# Fitting a nanobody to a DksA C4-type domain-containing protein

The surface covered by this nanobody comprised several strands, a tryptophan-bearing loop and a neighbouring helical face. It belonged to a DksA C4-type domain-containing protein from Methylophaga, and the sequence may represent just one domain. All structures and binding changes below were predicted by computation, and none was observed experimentally.

Target: MKKSLESQIYLQCPLIFRNKNAGLHVNLMQFGFDCGEGWFEILENLFLNIEAYSRQLLEQGRSIDKLPSAAQVKEKWGTLCVYIDNTDEHIETLIQAAGGRSCVTCEICGNPGKIIIESYYRVRCGICRNL

Starting nanobody: EVQLQASGGGLVQAGGSLRLSCAASGSISRGYATAWYRQSPGKERELVAKSYAGVNLYADSVKGRFTISNDAAKNTVDLQMNSLKPEDTAVYYCNALRTGGSSREDYDLDVWGQGTQVTVSS

This is the structural model for those sequences.
């Protein structure tokens, strides 16, 4: 995804992305969001919710090294995958909802889409399927 | 690590039905996208049906004839295939993709069952 869009999410979500520059032995966030820009709104909503939840955990006394931490964000087989260290059932529920939205959202433009079966699998609307 | 085992393939006449079943060695009801794919000789593997987060998706060629379902108690993902056509003849593969969770150990989360042959005679 464009670095400018990723940076908008990083700026809003400093807790969950606190380790994004920690190197490959820690996580894969140096690769950014390995998916199309059509999922930007899905990912922004997801990470804003996780960030707000993380602030609540911090206020309740959770140490910063035990807060949720982003490990990888990618598309695979037309599916949004989001891996979070120090995750829990609440976070995994949010990830599942975002994943469900990605299955019916064009990865290119964000309009309603469906899986297109060609040389590789992708979620596209009728206009973007040729890109 | 989840392991998948597919079964239920066989020979059936056109218009008939088969039910494929994919048994998982662990829970696949949450945090996984489950799917059935098929591959005919000389063609690329194609998605048949996918189930994730309460969303069921089907290839246009099977819509209305095939139904994907998950059974959390049995840890299975099944494909009910009705009104079978000779064009449905293929090796069918089940797949589970982990879409969440933690740690680098989760990178080996694209798990495939062994194929099961479905042959539809005219």
């Amino acid at each position: 995804m464009k670095k400018s869009l990723e940076s908008q999410i990083y700026l809003q979500c400093p807790l969950i992305f606190r380790n994004k520059n920690a190197g490959l032995h820690v996580n894969l966030m140096q690769f950014g969001f390995d998916c199309g820009e059509g999922w930007f709104e899905i990912l922004e909503n997801l990470f804003l919710n996780i960030e707000a939840y993380s602030r609540q955990l911090l206020e309740q006394g959770r140490s910063i090294d035990k807060l949720p931490s982003a490990a990888q964000v990618k598309e695979k087989w037309g599916t949004l995958c989001v891996y979070i260290d120090n995750t829990d059932e609440h976070i995994e529920t949010l990830i599942q909802a975002a994943g469900g939205r990605s299955c019916v959202t064009c990865e290119i433009c964000g309009n309603p889409g469906k899986i297109i079966i060609e040389s590789y699998y992708r979620v596209r609307c009728g206009i973007c399927r040729n890109l | 690590e989840v392991q998948l085992q597919a079964s239920g393939g066989g020979l059936v006449q056109a218009g008939g039905s088969l039910r494929l079943s994919c048994a998982a060695s662990g829970s696949i009801s949450r945090g996984y996208a489950t799917a059935w794919y098929r591959q005919s000789p000389g063609k690329e593997r194609e998605l048949v049906a996918k189930s994730y987060a309460g969303v069921n998706l089907y290839a246009d060629s099977v819509k209305g004839r095939f139904t994907i379902s998950n059974d959390a108690a049995k840890n299975t993902v099944d494909l009910q295939m009705n009104s079978l056509k000779p064009e449905d003849t293929a090796v069918y593969y089940c797949n589970a993709l982990r879409t969440g969770g933690s740690s680098r150990e989760d990178y080996d989360l694209d798990v495939w069952g062994q194929g099961t042959q479905v042959t539809v005679s005219s």

Numbering runs sequentially along each chain, without an antibody scheme. Initially, the binder's CDR3 loop lay along the target strand around Val82, CDR2 met Thr79 and the helical face, CDR1 reached Glu89, and the framework covered Trp77 and Tyr121. Each candidate carried substitutions in the binder and was compared with the best so far, the working design.

## Leucine 109 to glutamate

The variant with leucine 109 changed to glutamate was predicted to engage the target more strongly than the starting design. In CDR3, leucine had rested against target Tyr83, whereas glutamate formed salt bridges with target Lys74 and Lys76. An acid probably suited these positive neighbours better. This became the working design.

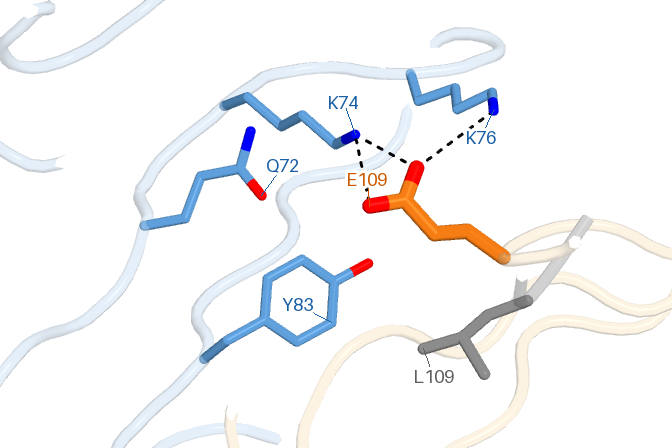
Leucine 109 (gray) to glutamate (orange), with target Lys74, Lys76 and Tyr83 in blue. In every panel, a dashed line is a polar contact in that particular model; some don't hold up in repeat predictions, and the text doesn't count them.

## Leucine 97 to tryptophan, threonine 99 to glutamate

Changing leucine 97 to tryptophan and threonine 99 to glutamate would probably compromise binding severely. Both lay in CDR3, where Leu97 had contacted target Lys76, Thr79 and Cys81, and Thr99 had paired backbones with target Val82. No reliable placement emerged for this candidate, so crowding or a poorly accommodated charge remained conjecture.

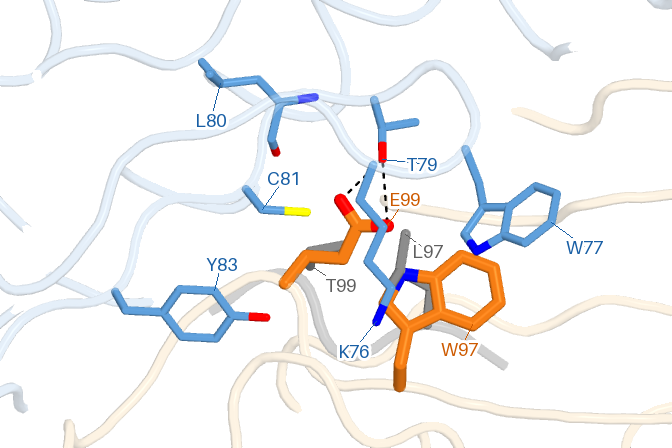
Leucine 97 to tryptophan and threonine 99 to glutamate, with target Lys76, Thr79 and Cys81.

## Threonine 99 to tyrosine, glutamate 109 to tryptophan

Relative to the working design, threonine 99 to tyrosine with glutamate 109 to tryptophan left the predicted interaction about the same. Tyr99 kept the backbone bond and added packing against target Thr79, Cys81 and Ile95. Trp109 gave up the salt bridges and found no lasting partner. Gain and loss may have cancelled, and neither substitution was kept.

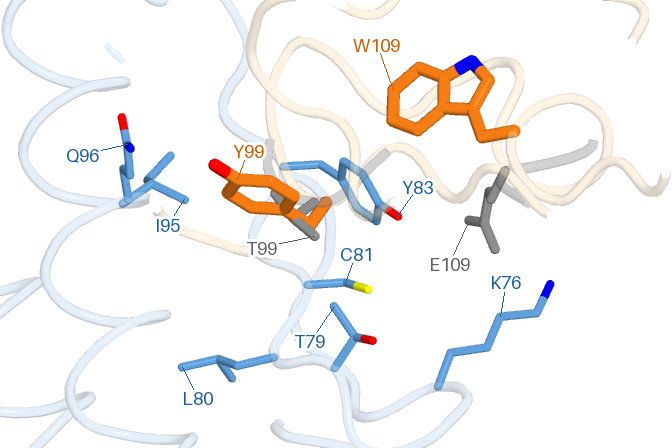
Threonine 99 to tyrosine and glutamate 109 to tryptophan, with target Lys76, Thr79, Cys81 and Ile95.

## Arginine 30 to asparagine, leucine 97 to glutamine

There was reason to expect that arginine 30 to asparagine with leucine 97 to glutamine made binding much weaker. In CDR1, Asn30 lost arginine's salt bridge to target Glu89 and hydrogen bond to Thr93. Gln97 exchanged leucine's nonpolar packing for a hydrogen bond to the target's Lys76 backbone. Either change could have been responsible.

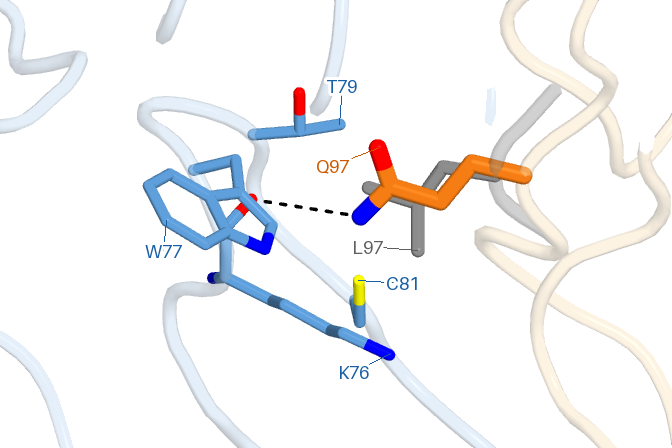
Leucine 97 to glutamine, with target Lys76, Trp77, Thr79 and Cys81.

## Alanine 53 to glycine, serine 102 to glutamate

According to the prediction, alanine 53 to glycine with serine 102 to glutamate made the binder better at holding the target. In CDR2, alanine's packing on target Gln96 gave way to a backbone hydrogen bond, perhaps because glycine allowed a closer approach. In CDR3, where serine had only grazed the target, Glu102 bonded to the Asn86 backbone and lay against Asp85 despite their like charges. Their separate contributions were unresolved, and both entered the working design.

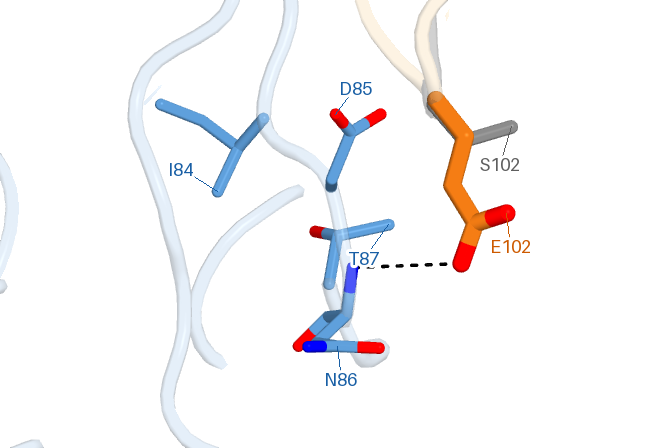
Serine 102 to glutamate, with target Asp85 and Asn86.

## Glycine 101 to alanine, glutamate 102 to threonine

The candidate combining glycine 101 to alanine and glutamate 102 to threonine engaged the target about as strongly as the working design in the model. Ala101 retained a backbone bond to target Glu92 but lost that to Ile84. Thr102 gave up the Asn86 bond while removing the like-charge encounter with Asp85, possibly an even trade. The pair was not adopted.

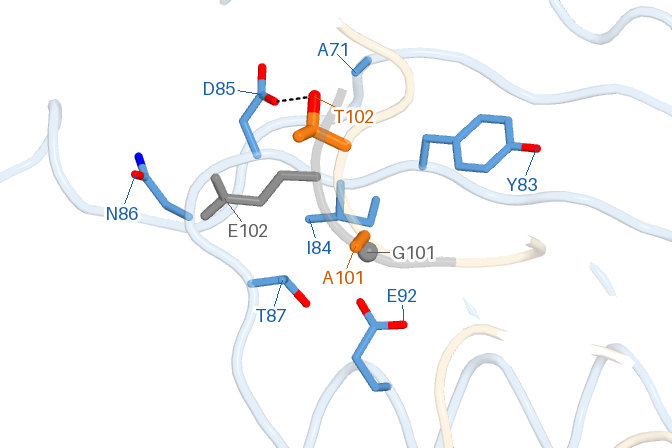
Glycine 101 to alanine and glutamate 102 to threonine, with target Ile84, Asp85, Asn86 and Glu92.

## Serine 29 to threonine, leucine 57 to methionine

Changing serine 29 to threonine and leucine 57 to methionine would probably leave binding largely untouched. Either CDR1 residue merely brushed target Gln96. In CDR2, Met57 kept leucine's contact with target Cys103 but lost Ile115. These conservative exchanges were apparently tolerated, but were not retained.

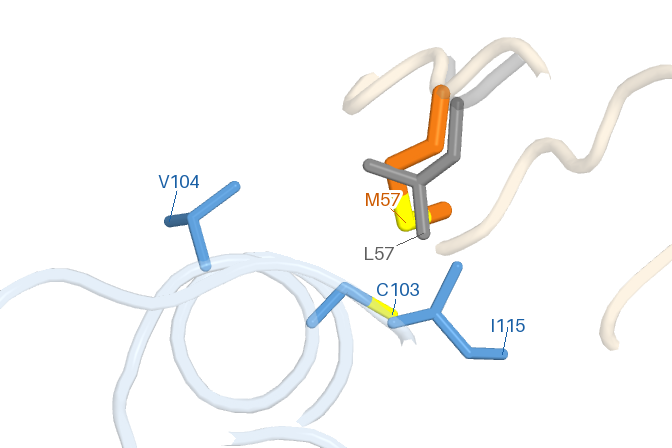
Leucine 57 to methionine, with target Cys103, Val104 and Ile115.

## Glycine 53 to asparagine, leucine 97 to phenylalanine

Glycine 53 to asparagine with leucine 97 to phenylalanine made the predicted interaction far weaker. Asn53 still contacted target Gln96, and Phe97 extended leucine's Thr79 contact to Lys76, Trp77 and Cys81. However, the binder's Tyr32 lost its bond to Gln96, and its Lys50 stopped packing on Thr79. The larger side chains may have displaced their neighbours.

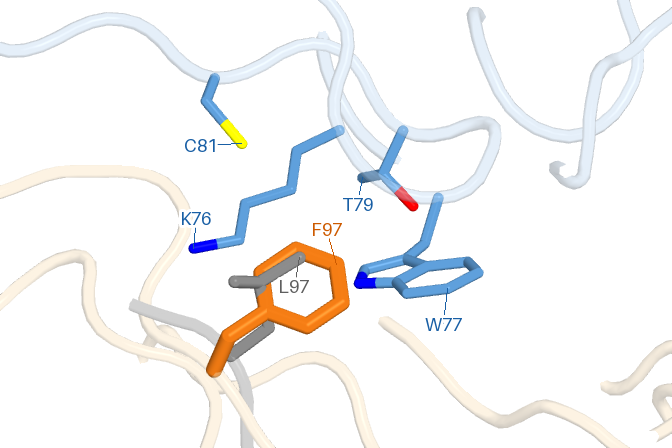
Leucine 97 to phenylalanine, with target Lys76, Trp77, Thr79 and Cys81.

## Lysine 50 to leucine, glycine 101 to tyrosine

Lysine 50 to leucine with glycine 101 to tyrosine was expected to weaken binding. In CDR2, lysine had packed against and hydrogen-bonded to target Thr79, which leucine hardly reached. Tyr101 preserved its backbone bonds and added side-chain contacts with target Glu89 and Glu92. Losing the hold on Thr79 was a plausible but unisolated cause.

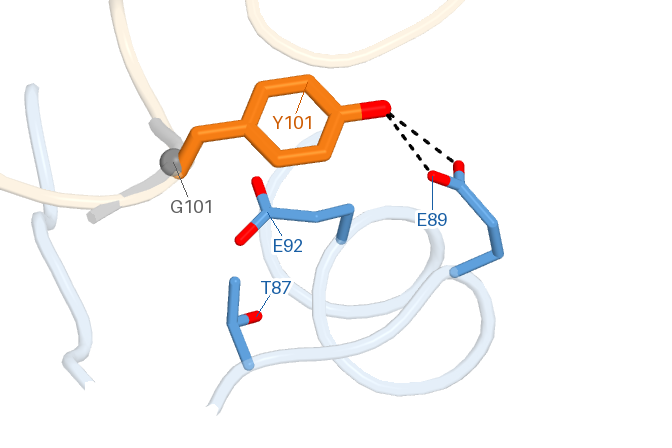
Glycine 101 to tyrosine, with target Thr87, Glu89 and Glu92.

## Tyrosine 107 to methionine

In the prediction, tyrosine 107 to methionine made the binder no better or worse at holding the target. This CDR3 tyrosine had lacked a consistent partner, and methionine bonded to target Tyr83 only through its backbone. The side chain seemed to matter little, and tyrosine stayed.

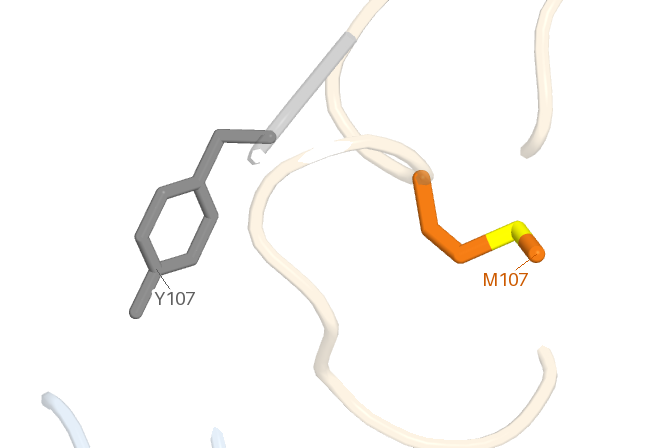
Tyrosine 107 to methionine, with the old binder laid onto the new pose and no target residue near enough to draw.

## Threonine 99 to glutamine

The threonine 99 to glutamine variant was computed to engage the target much less strongly than the working design. Glutamine kept the contacts with target Cys81 and Val82 and added Thr79, but the binder's Tyr32 and Gly53 both lost their bonds to target Gln96. Size alone was an unlikely explanation, since tyrosine had been tolerated in an earlier pair. A flexible polar side chain may have fitted poorly between strand and helix.

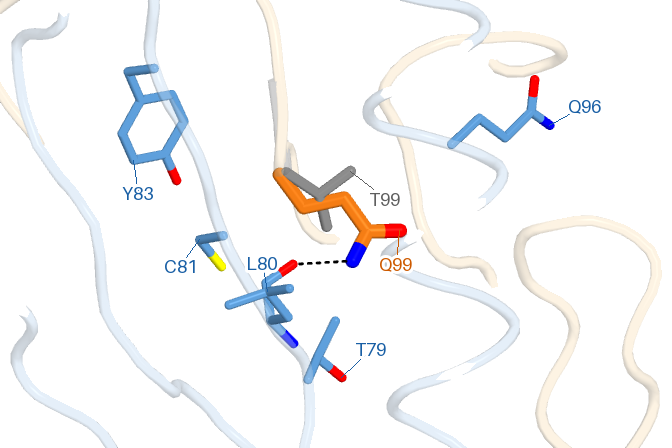
Threonine 99 to glutamine, with target Thr79, Cys81 and Gln96.

## Glycine 101 to alanine

Made alone, glycine 101 to alanine would probably leave binding essentially unchanged. The backbone bonds to target Ile84 and Glu92 survived, although the binder's Glu102 lost its bond to Asn86. There seemed to be room for a methyl group but no benefit, and glycine remained.

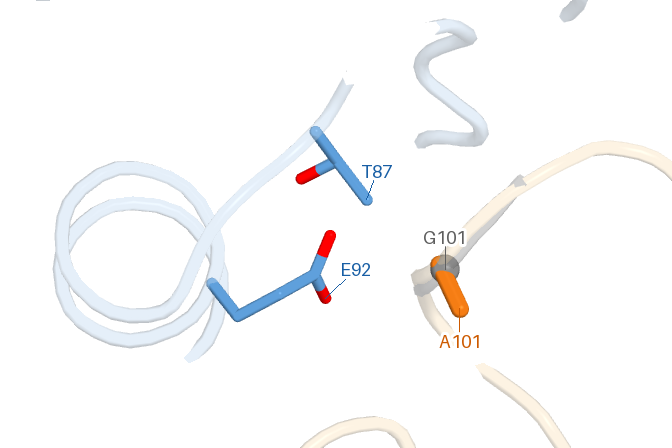
Glycine 101 to alanine, with target Thr87 and Glu92.

## Arginine 30 to valine, serine 103 to glycine

Relative to the working design, arginine 30 to valine with serine 103 to glycine strengthened the predicted interaction. Val30 kept the packing on target Glu92 but surrendered the Glu89 salt bridge and Thr93 hydrogen bond. In CDR3, Gly103 retained serine's backbone bond to target Asp85. The contacts did not explain the gain, though the salt bridge appeared dispensable. Both substitutions joined the working design.

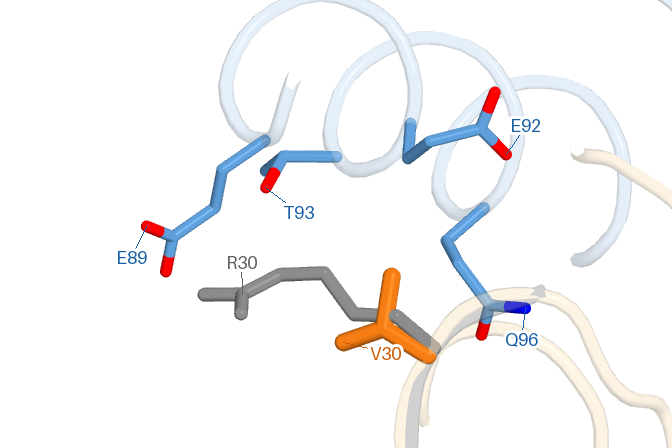
Arginine 30 to valine, with target Glu89, Glu92 and Thr93.

## Alanine 33 to glutamine, tyrosine 52 to glutamate

Alanine 33 to glutamine with tyrosine 52 to glutamate gave reason to expect much weaker binding. In CDR2, Tyr52 had spanned target Thr79, Gln96, Gly99 and Cys103 and bonded to the Leu80 backbone, whereas glutamate touched only Gly99 and Gly100. In CDR1, Gln33 gained a hydrogen bond to Thr79, while the binder's Lys50 lost its own. Removing the ring probably left this uncharged patch poorly covered.

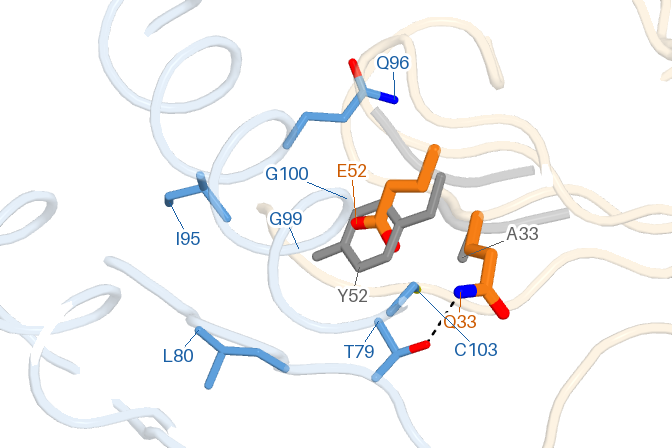
Alanine 33 to glutamine and tyrosine 52 to glutamate, with target Thr79, Leu80, Gln96, Gly99 and Cys103.

## Tyrosine 52 to aspartate, valine 55 to glutamate

According to the model, tyrosine 52 to aspartate with valine 55 to glutamate made the binder far worse at holding the target. Tyr52 and Val55, which had rested on target Gly100, both lay against the helical face. The candidate had no dependable bound arrangement, but acids there plausibly shed water without finding a compensating charge.

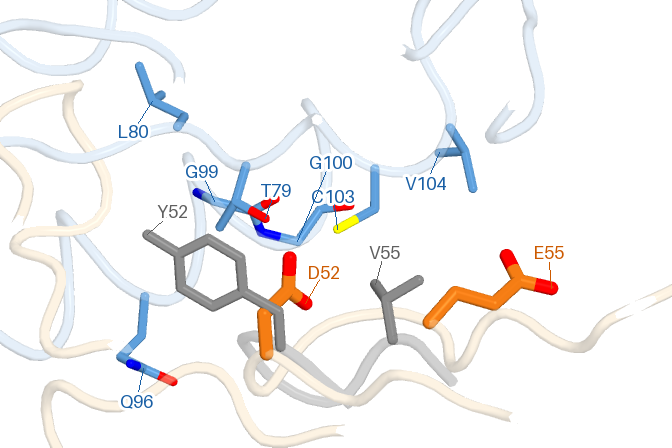
Tyrosine 52 to aspartate and valine 55 to glutamate, laid onto the earlier design's pose, with target Thr79, Gly99, Gly100 and Cys103.

## What the target favored

The best design carried Val30, Gly53, Glu102, Gly103 and Glu109. Its modelled interface was confident, and it was predicted to bind far better than the start.

Final nanobody: EVQLQASGGGLVQAGGSLRLSCAASGSISVGYATAWYRQSPGKERELVAKSYGGVNLYADSVKGRFTISNDAAKNTVDLQMNSLKPEDTAVYYCNALRTGGEGREDYDEDVWGQGTQVTVSS

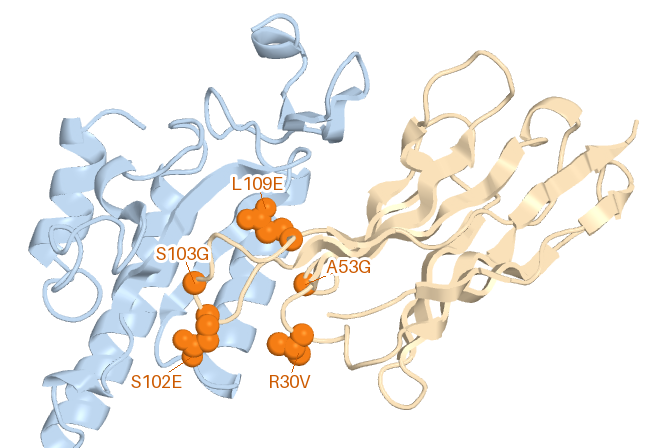
The final complex, with the target pale blue, the binder pale orange and the substituted side chains as orange spheres.

The predictions favored an acid at binder position 109, joining Asp110 opposite the target's lysines. Around target Thr79, they favored keeping the binder's polar Lys50, aromatic Tyr52 and aliphatic Leu97, although these were only replaced in paired substitutions. Glycine at 53 accompanied backbone bonding to target Gln96, while binder residues 99, 101 and 103 used their backbones to follow the target from Val82 to Asp85. The untested framework residues Tyr37 and Leu47 covered target Tyr121.

The clearest substitution to avoid was glutamine at 99. Paired results also argued against acids at 52 and aromatic or polar replacements at 97. Above all, the predictions favored preserving the fit around target Thr79 and Gln96 over adding contacts through larger side chains.